Researcher: The target is the ADF-H domain-containing protein from Chara braunii, possibly just one domain of it: MAMLASAYTVEKECKLRFLELQRHKEYPYITYKIDRRAKTVIVDKCGRLGEGYDDLIAALPENEPRYAVFDYDYTTPDNCEKSKIIFIFWSPDKTGVRTKMVYALSRNQVREELDGVQIELQATEVSELDLEIIKAKAR

The starting nanobody, numbered sequentially along its chain, is: DVQLVESGGGVVQPGGSLRLSCVASGYASSFVFMGWYRQAPGKEREKVAHIFKDGNTRYADSAKGRFTISRDESKNTVYLQMNSLRPEDTAAYYCRAAGFGGSGSYWGQGTLVTVSS

Structure prediction before any mutation:
Amino acid sequence: MAMLASAYTVEKECKLRFLELQRHKEYPYITYKIDRRAKTVIVDKCGRLGEGYDDLIAALPENEPRYAVFDYDYTTPDNCEKSKIIFIFWSPDKTGVRTKMVYALSRNQVREELDGVQIELQATEVSELDLEIIKAKAR
Amino acid sequence: DVQLVESGGGVVQPGGSLRLSCVASGYASSFVFMGWYRQAPGKEREKVAHIFKDGNTRYADSAKGRFTISRDESKNTVYLQMNSLRPEDTAAYYCRAAGFGGSGSYWGQGTLVTVSS
Repeated sequence: MAMLASAYTVEKECKLRFLELQRHKEYPYITYKIDRRAKTVIVDKCGRLGEGYDDLIAALPENEPRYAVFDYDYTTPDNCEKSKIIFIFWSPDKTGVRTKMVYALSRNQVREELDGVQIELQATEVSELDLEIIKAKAR
Repeated sequence: DVQLVESGGGVVQPGGSLRLSCVASGYASSFVFMGWYRQAPGKEREKVAHIFKDGNTRYADSAKGRFTISRDESKNTVYLQMNSLRPEDTAAYYCRAAGFGGSGSYWGQGTLVTVSS
């Protein structure tokens, strides 16, 4: 509703790194942050191969928001290997109101740039990032 | 600087129990999580259990129902209670601690658990 807090521009690297995750599994996860001076969404960190979901959780700042994508690989009971791409909006309660608002307003534009996200999750605390939540949504 | 020291490994018969301990020192703030990994000969290291700063716990499927992770916050120590041990639990067990904001991981040197008759 507020015209003063328009969605920020998504830097081209964000989509490029996402495509590397999606198409080539180059990273298990990517985190994104807002550069307030440039008014853009930028890549924060690309996870290394061998890292997992708990490493993504550890990469999130305690008191600053992030967007993230996670490549969730799993095996079904009938031994089929599958994956789903999870979008996470990390918005911890200790974040200032203005910062929360800027991230919230830019969320949809980030989501649109990351075509192929299948599951969305929002969390304000670590307990809301339980892998069991992702497993339930991945059915 | 940061050191993780595991203890409590040993040789035990199938069906037995062991309690592993990991003491962290040299870190001024809280970790996001501490936990246990294991590596059997010829296999890749795998997660066993994690305990997060808020007390939430997570287990690998192979550990659920048999292993319990817990923490003594006053001593910066985590424990892994391992019950109903099986020969396939034989491995080197490593403690890990992770800091907030991607500040990296710290690992212990490992403690050996052998389950054999």

Modeller: All structures here, and all verdicts on whether binding rises, falls or holds, are computed rather than measured.

Researcher: What does Y59F do? The binder's Tyr59, in CDR2, has no lasting contact with the target.

Modeller: It is predicted to leave binding about the same. Phe59 makes no lasting contact either, so the hydroxyl seems dispensable. The starting design remains the running best.

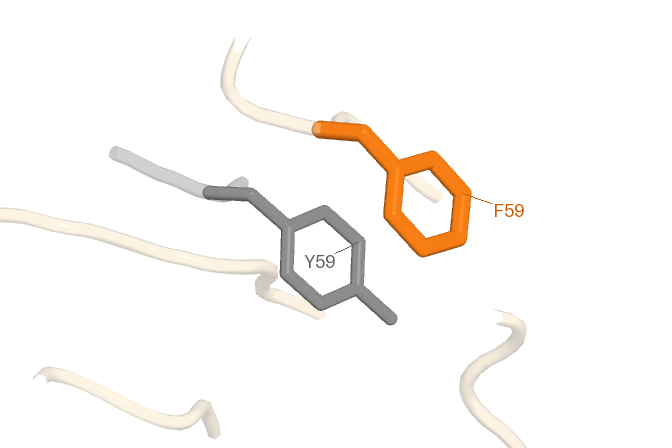
Y59F, with the old side chain gray and the new one orange; target residues, blue in these close-ups, are too distant to appear. Dashes in these pictures mark polar contacts in a single prediction; the text counts only contacts that most of the models share.

Researcher: And A98V in CDR3, where the alanine only grazes the target's Ala58?

Modeller: This swap is predicted to strengthen binding and becomes the running best. Val98 packs against Ala58, probably filling space that alanine left empty. Elsewhere, the binder's Val32 and Phe52 gain packing on the target's Ile57 and Ser127, and its Ser30 hydrogen-bonds to Glu62. The binder's His50 loses the target's Asp54, and its Lys64 loses a salt bridge to Glu132.

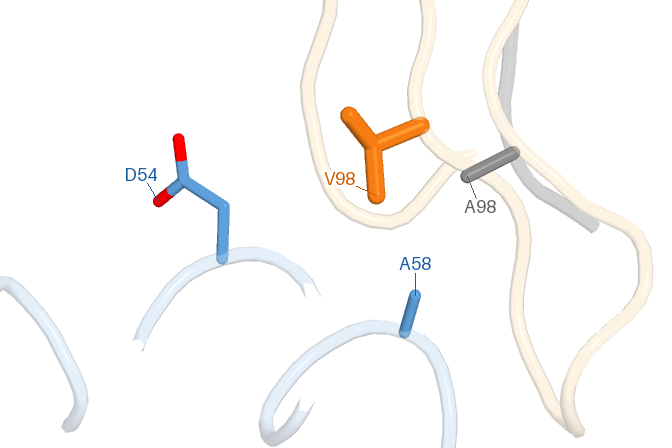
A98V beside the target's Asp54 and Ala58.

Researcher: The binder's Arg58, in CDR2, packs on the target's Asp130, forms a salt bridge with it and hydrogen-bonds to the Ser127 backbone. What about R58H?

Modeller: Binding is predicted to weaken. His58 packs on Asp130 and hydrogen-bonds to it, but the salt bridge and backbone bond disappear, as does the binder's Ser30 bond to Glu62. A short, mostly neutral ring probably cannot match arginine's reach to both partners.

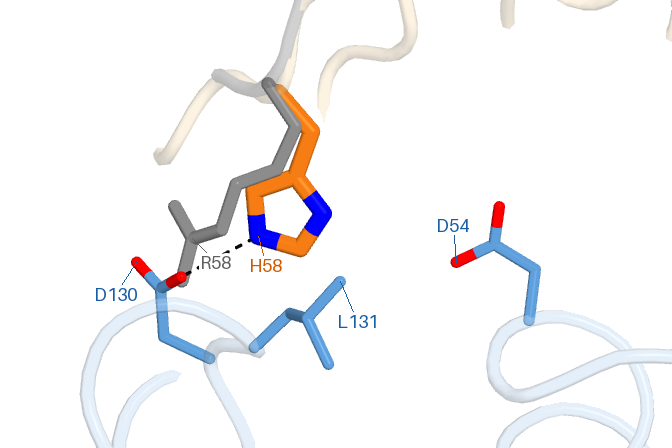
R58H with the target's Asp54, Asp130 and Leu131, the old binder overlaid on the new pose.

Researcher: What about G101W? This CDR3 glycine bonds backbone to backbone with the target's Ala58 and Leu60.

Modeller: The mutant is predicted to weaken binding greatly, and it has no reliable docked structure. With the two backbones so close, there is probably no room for tryptophan, and the loop may also need glycine's flexibility.

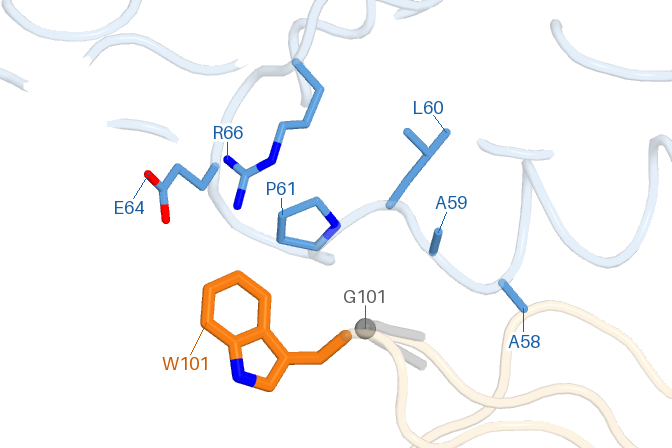
G101W with the target's Ala58, Ala59, Leu60, Pro61, Glu64 and Arg66.

Researcher: In CDR2, Phe52 lies against the target's Val126, Ser127 and Asp130. How does F52I fare?

Modeller: It is predicted to weaken binding sharply, leaving the nanobody's placement uncertain. Isoleucine is hydrophobic too, but its shorter, branched shape presumably cannot cover that stretch as a flat ring does.

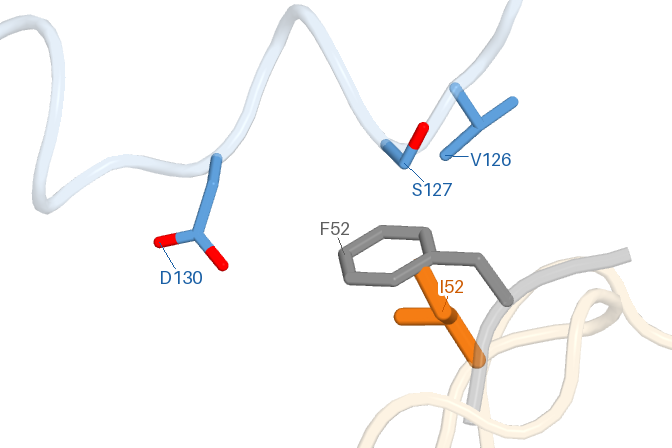
F52I near the target's Val126, Ser127 and Asp130.

Researcher: Phe100 in CDR3 packs on the target's Glu62 and Val126. What happens with F100W?

Modeller: Weaker binding is predicted. Trp100 keeps both partners and adds the target's Pro61 and Trp90, so the contacts alone don't explain the loss. The larger ring may fit less comfortably.

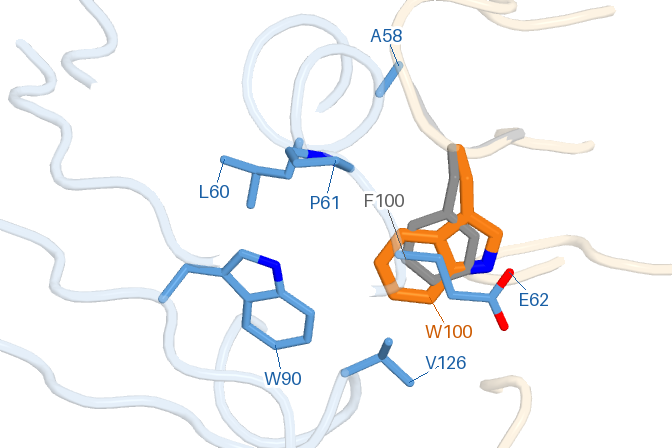
F100W among the target's Ala58, Leu60, Pro61, Glu62, Trp90 and Val126.

Researcher: The binder's own Asp54, in CDR2, packs on the target's Val126 and hydrogen-bonds to Ser127, including its backbone. It also sits near the like-charged Glu125. And D54N?

Modeller: That is predicted to weaken binding severely, and no trustworthy pose emerges. Asparagine removes the like charge, but also replaces an accepting oxygen with a donor group. The bonds to Ser127 may need the carboxylate, and may outweigh any repulsion.

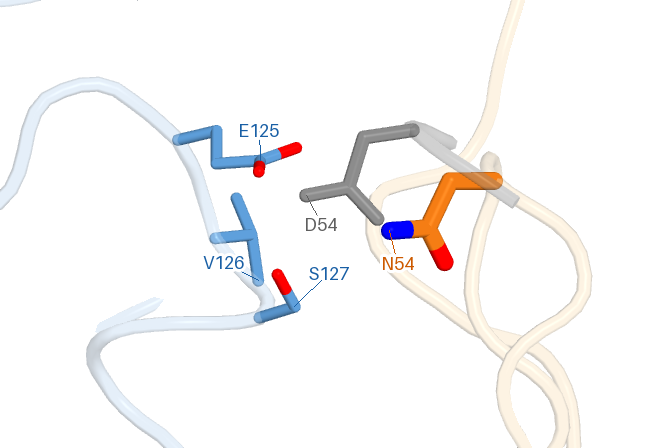
D54N alongside the target's Glu125, Val126 and Ser127.

Researcher: What if Arg58, with its hold on the target's Ser127 and Asp130, changes through R58Y?

Modeller: Tyrosine is predicted to weaken binding, and the complex cannot be modelled with confidence. As with histidine, a rigid ring seems a poor substitute for a long, flexible hydrogen-bond donor. The A98V mutant is still the running best.

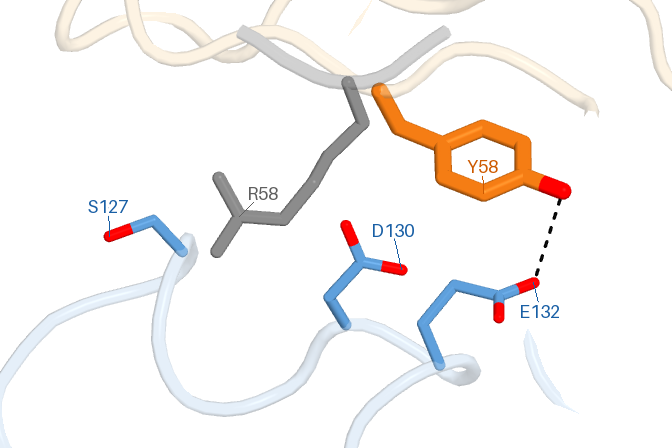
R58Y with the target's Ser127, Asp130 and Glu132.

Researcher: Asn56 in CDR2 packs on the target's Ser127 and hydrogen-bonds to it. Does N56Q matter?

Modeller: Predicted binding is essentially unchanged, so the swap is not kept. Gln56 retains the packing without the hydrogen bond, which suggests that this bond contributes little.

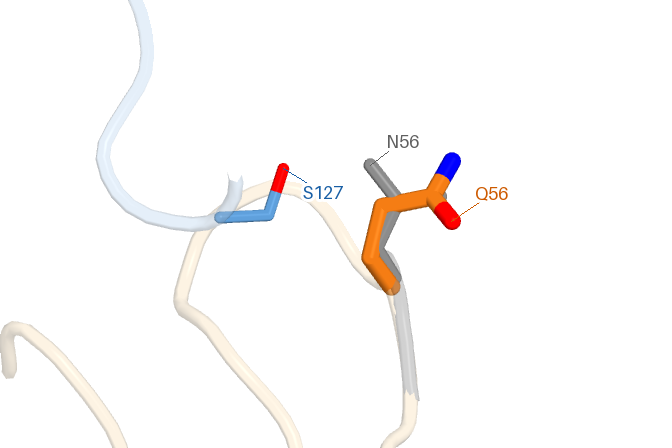
N56Q next to the target's Ser127.

Researcher: How about F33L in CDR1, where the phenylalanine rests on the target's Asp54?

Modeller: The swap is predicted to weaken binding, and the docking becomes uncertain. Leucine may offer too little surface there, or support the neighbouring binder loops less well.

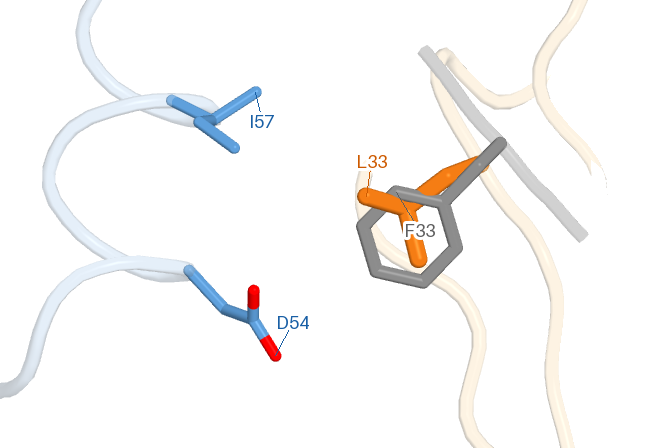
F33L near the target's Asp54 and Ile57.

Researcher: What does F52Y do to the CDR2 ring that covers the target's Val126, Ser127 and Asp130?

Modeller: It is predicted to strengthen binding, and joins A98V in the running best. Tyr52 keeps that packing and adds a hydrogen bond to Asp130. The binder's framework Lys47 gains a salt bridge to Asp130 while its Arg58 loses one, and its Ser30 lets go of Glu62. Preserving the ring that isoleucine lacked, while adding a donor, probably explains the gain.

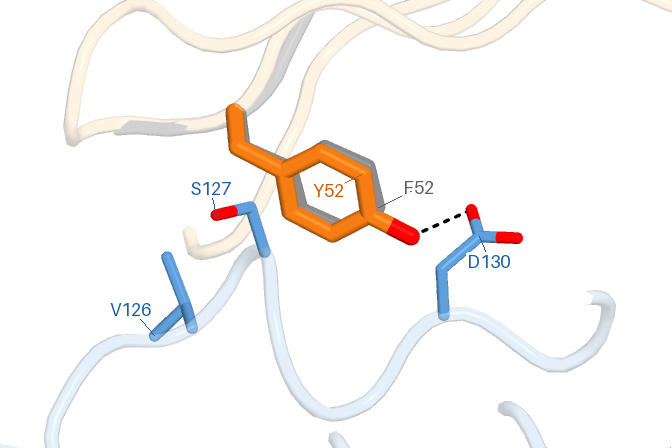
F52Y with the target's Val126, Ser127 and Asp130.

Researcher: Ser103 in CDR3 just brushes the target's Ala58. What comes of S103H?

Modeller: The mutant is predicted to bind more weakly. His103 hardly reaches Ala58 either, so the contacts offer no explanation. A bulkier residue might disturb this glycine-rich loop.

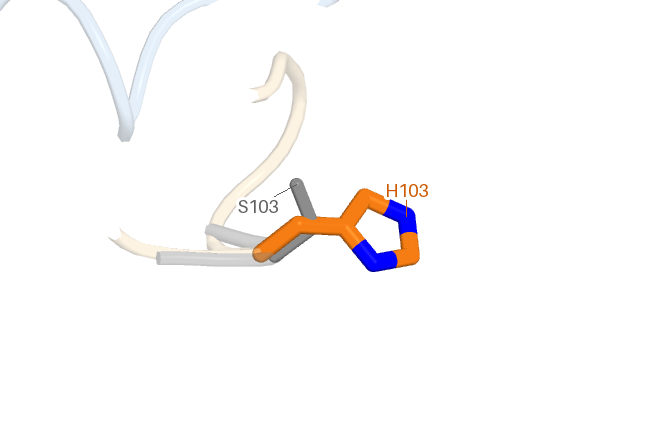
S103H, with no target residue near enough to be drawn.

Researcher: And F100D, replacing the ring that sits on the target's Glu62 and Val126?

Modeller: Binding is predicted to weaken drastically, with no dependable model of the complex. Aspartate gives up the hydrophobic surface and would put a negative charge near Glu62, both likely costs.

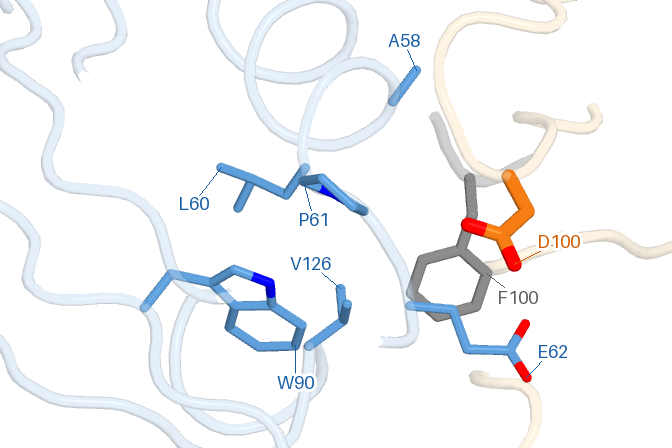
F100D amid the target's Ala58, Leu60, Pro61, Glu62, Trp90 and Val126.

Researcher: Ser105, also in CDR3, has no persistent target contact. What about S105T?

Modeller: This is predicted to strengthen binding greatly, and the running best takes it on. Thr105 packs on the target's Asp54, as the binder's Val98 now does, while the binder's Asp54 packs on Val126. The added methyl group may close a gap against the helix and steady the loop.

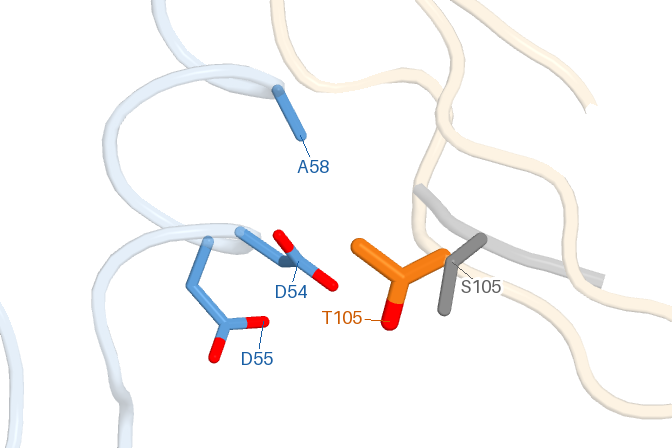
S105T beside the target's Asp54, Asp55 and Ala58.

Researcher: In that design, Phe100 still packs on the target's Glu62 and Val126. How does F100L do?

Modeller: It is predicted to weaken binding substantially. Leu100 touches the target's Ile57 and Leu60 as well as both old partners. However, the binder's Val32 loses Ile57, and its Asp54 loses Val126 and the Ser127 backbone bond. The binder's Asp61 also comes near the like-charged Glu132. Given the tryptophan and aspartate mutants, phenylalanine's size and shape seem to seat the wider interface best.

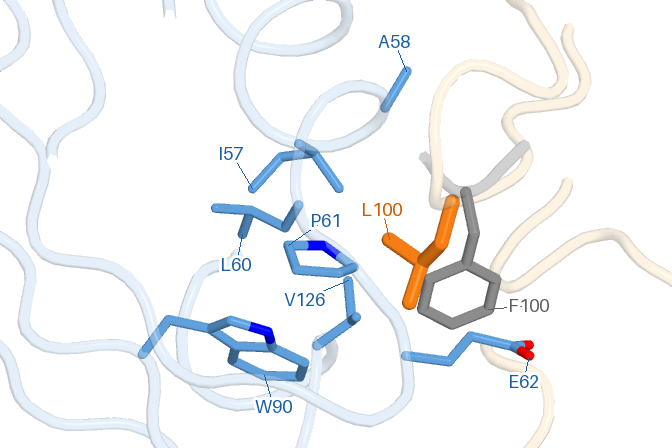
F100L among the target's Ile57, Ala58, Leu60, Pro61, Glu62, Trp90 and Val126.

Researcher: Which design comes out best overall?

Modeller: The one carrying A98V, F52Y and S105T. Its interface is modelled confidently, and it is predicted to bind far more strongly than the start: DVQLVESGGGVVQPGGSLRLSCVASGYASSFVFMGWYRQAPGKEREKVAHIYKDGNTRYADSAKGRFTISRDESKNTVYLQMNSLRPEDTAAYYCRAVGFGGSGTYWGQGTLVTVSS

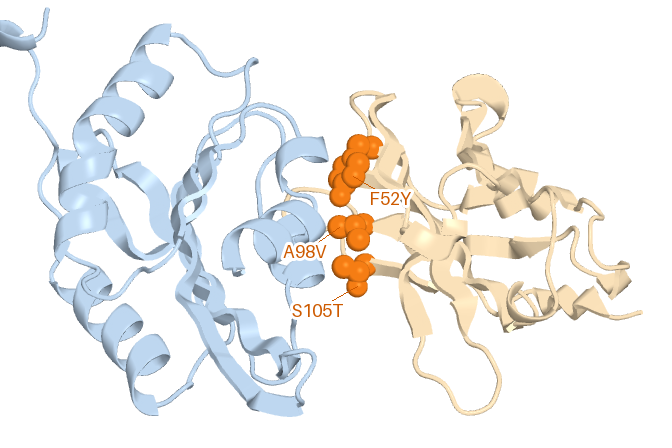
The final complex, with the target pale blue, the binder pale orange and the changed side chains as orange spheres.

Researcher: So what does this target want from a binder?

Modeller: The predictions favor a close fit on two acidic patches. Along the target's Asp54 to Glu62, they favor small branched side chains, the binder's Val98 and Thr105, against the helix. The binder's Gly101 and Gly102 make backbone bonds there, its Arg96 and Lys53 pair with the target's Asp54 and Glu62, and its Phe100 spans Glu62 and Val126.

Along the target's Val126 to Asp130, they favor an aromatic ring with a donor at binder position 52, a carboxylate at 54 and arginine at 58, with the binder's Lys47 and His50 also engaging Asp130. Binder positions 56 and 59 tolerate the conservative swaps tried.

The predictions argue against bulk at binder positions 101 and 103, aliphatic replacements for the rings at 33, 52 and 100, and tryptophan or a negative charge at 100. They also disfavor rings at 58 and neutralizing the binder's Asp54. Touching more target residues is not enough: the predicted gains all come from adding just an atom or two, apart from hydrogens, to an existing side chain.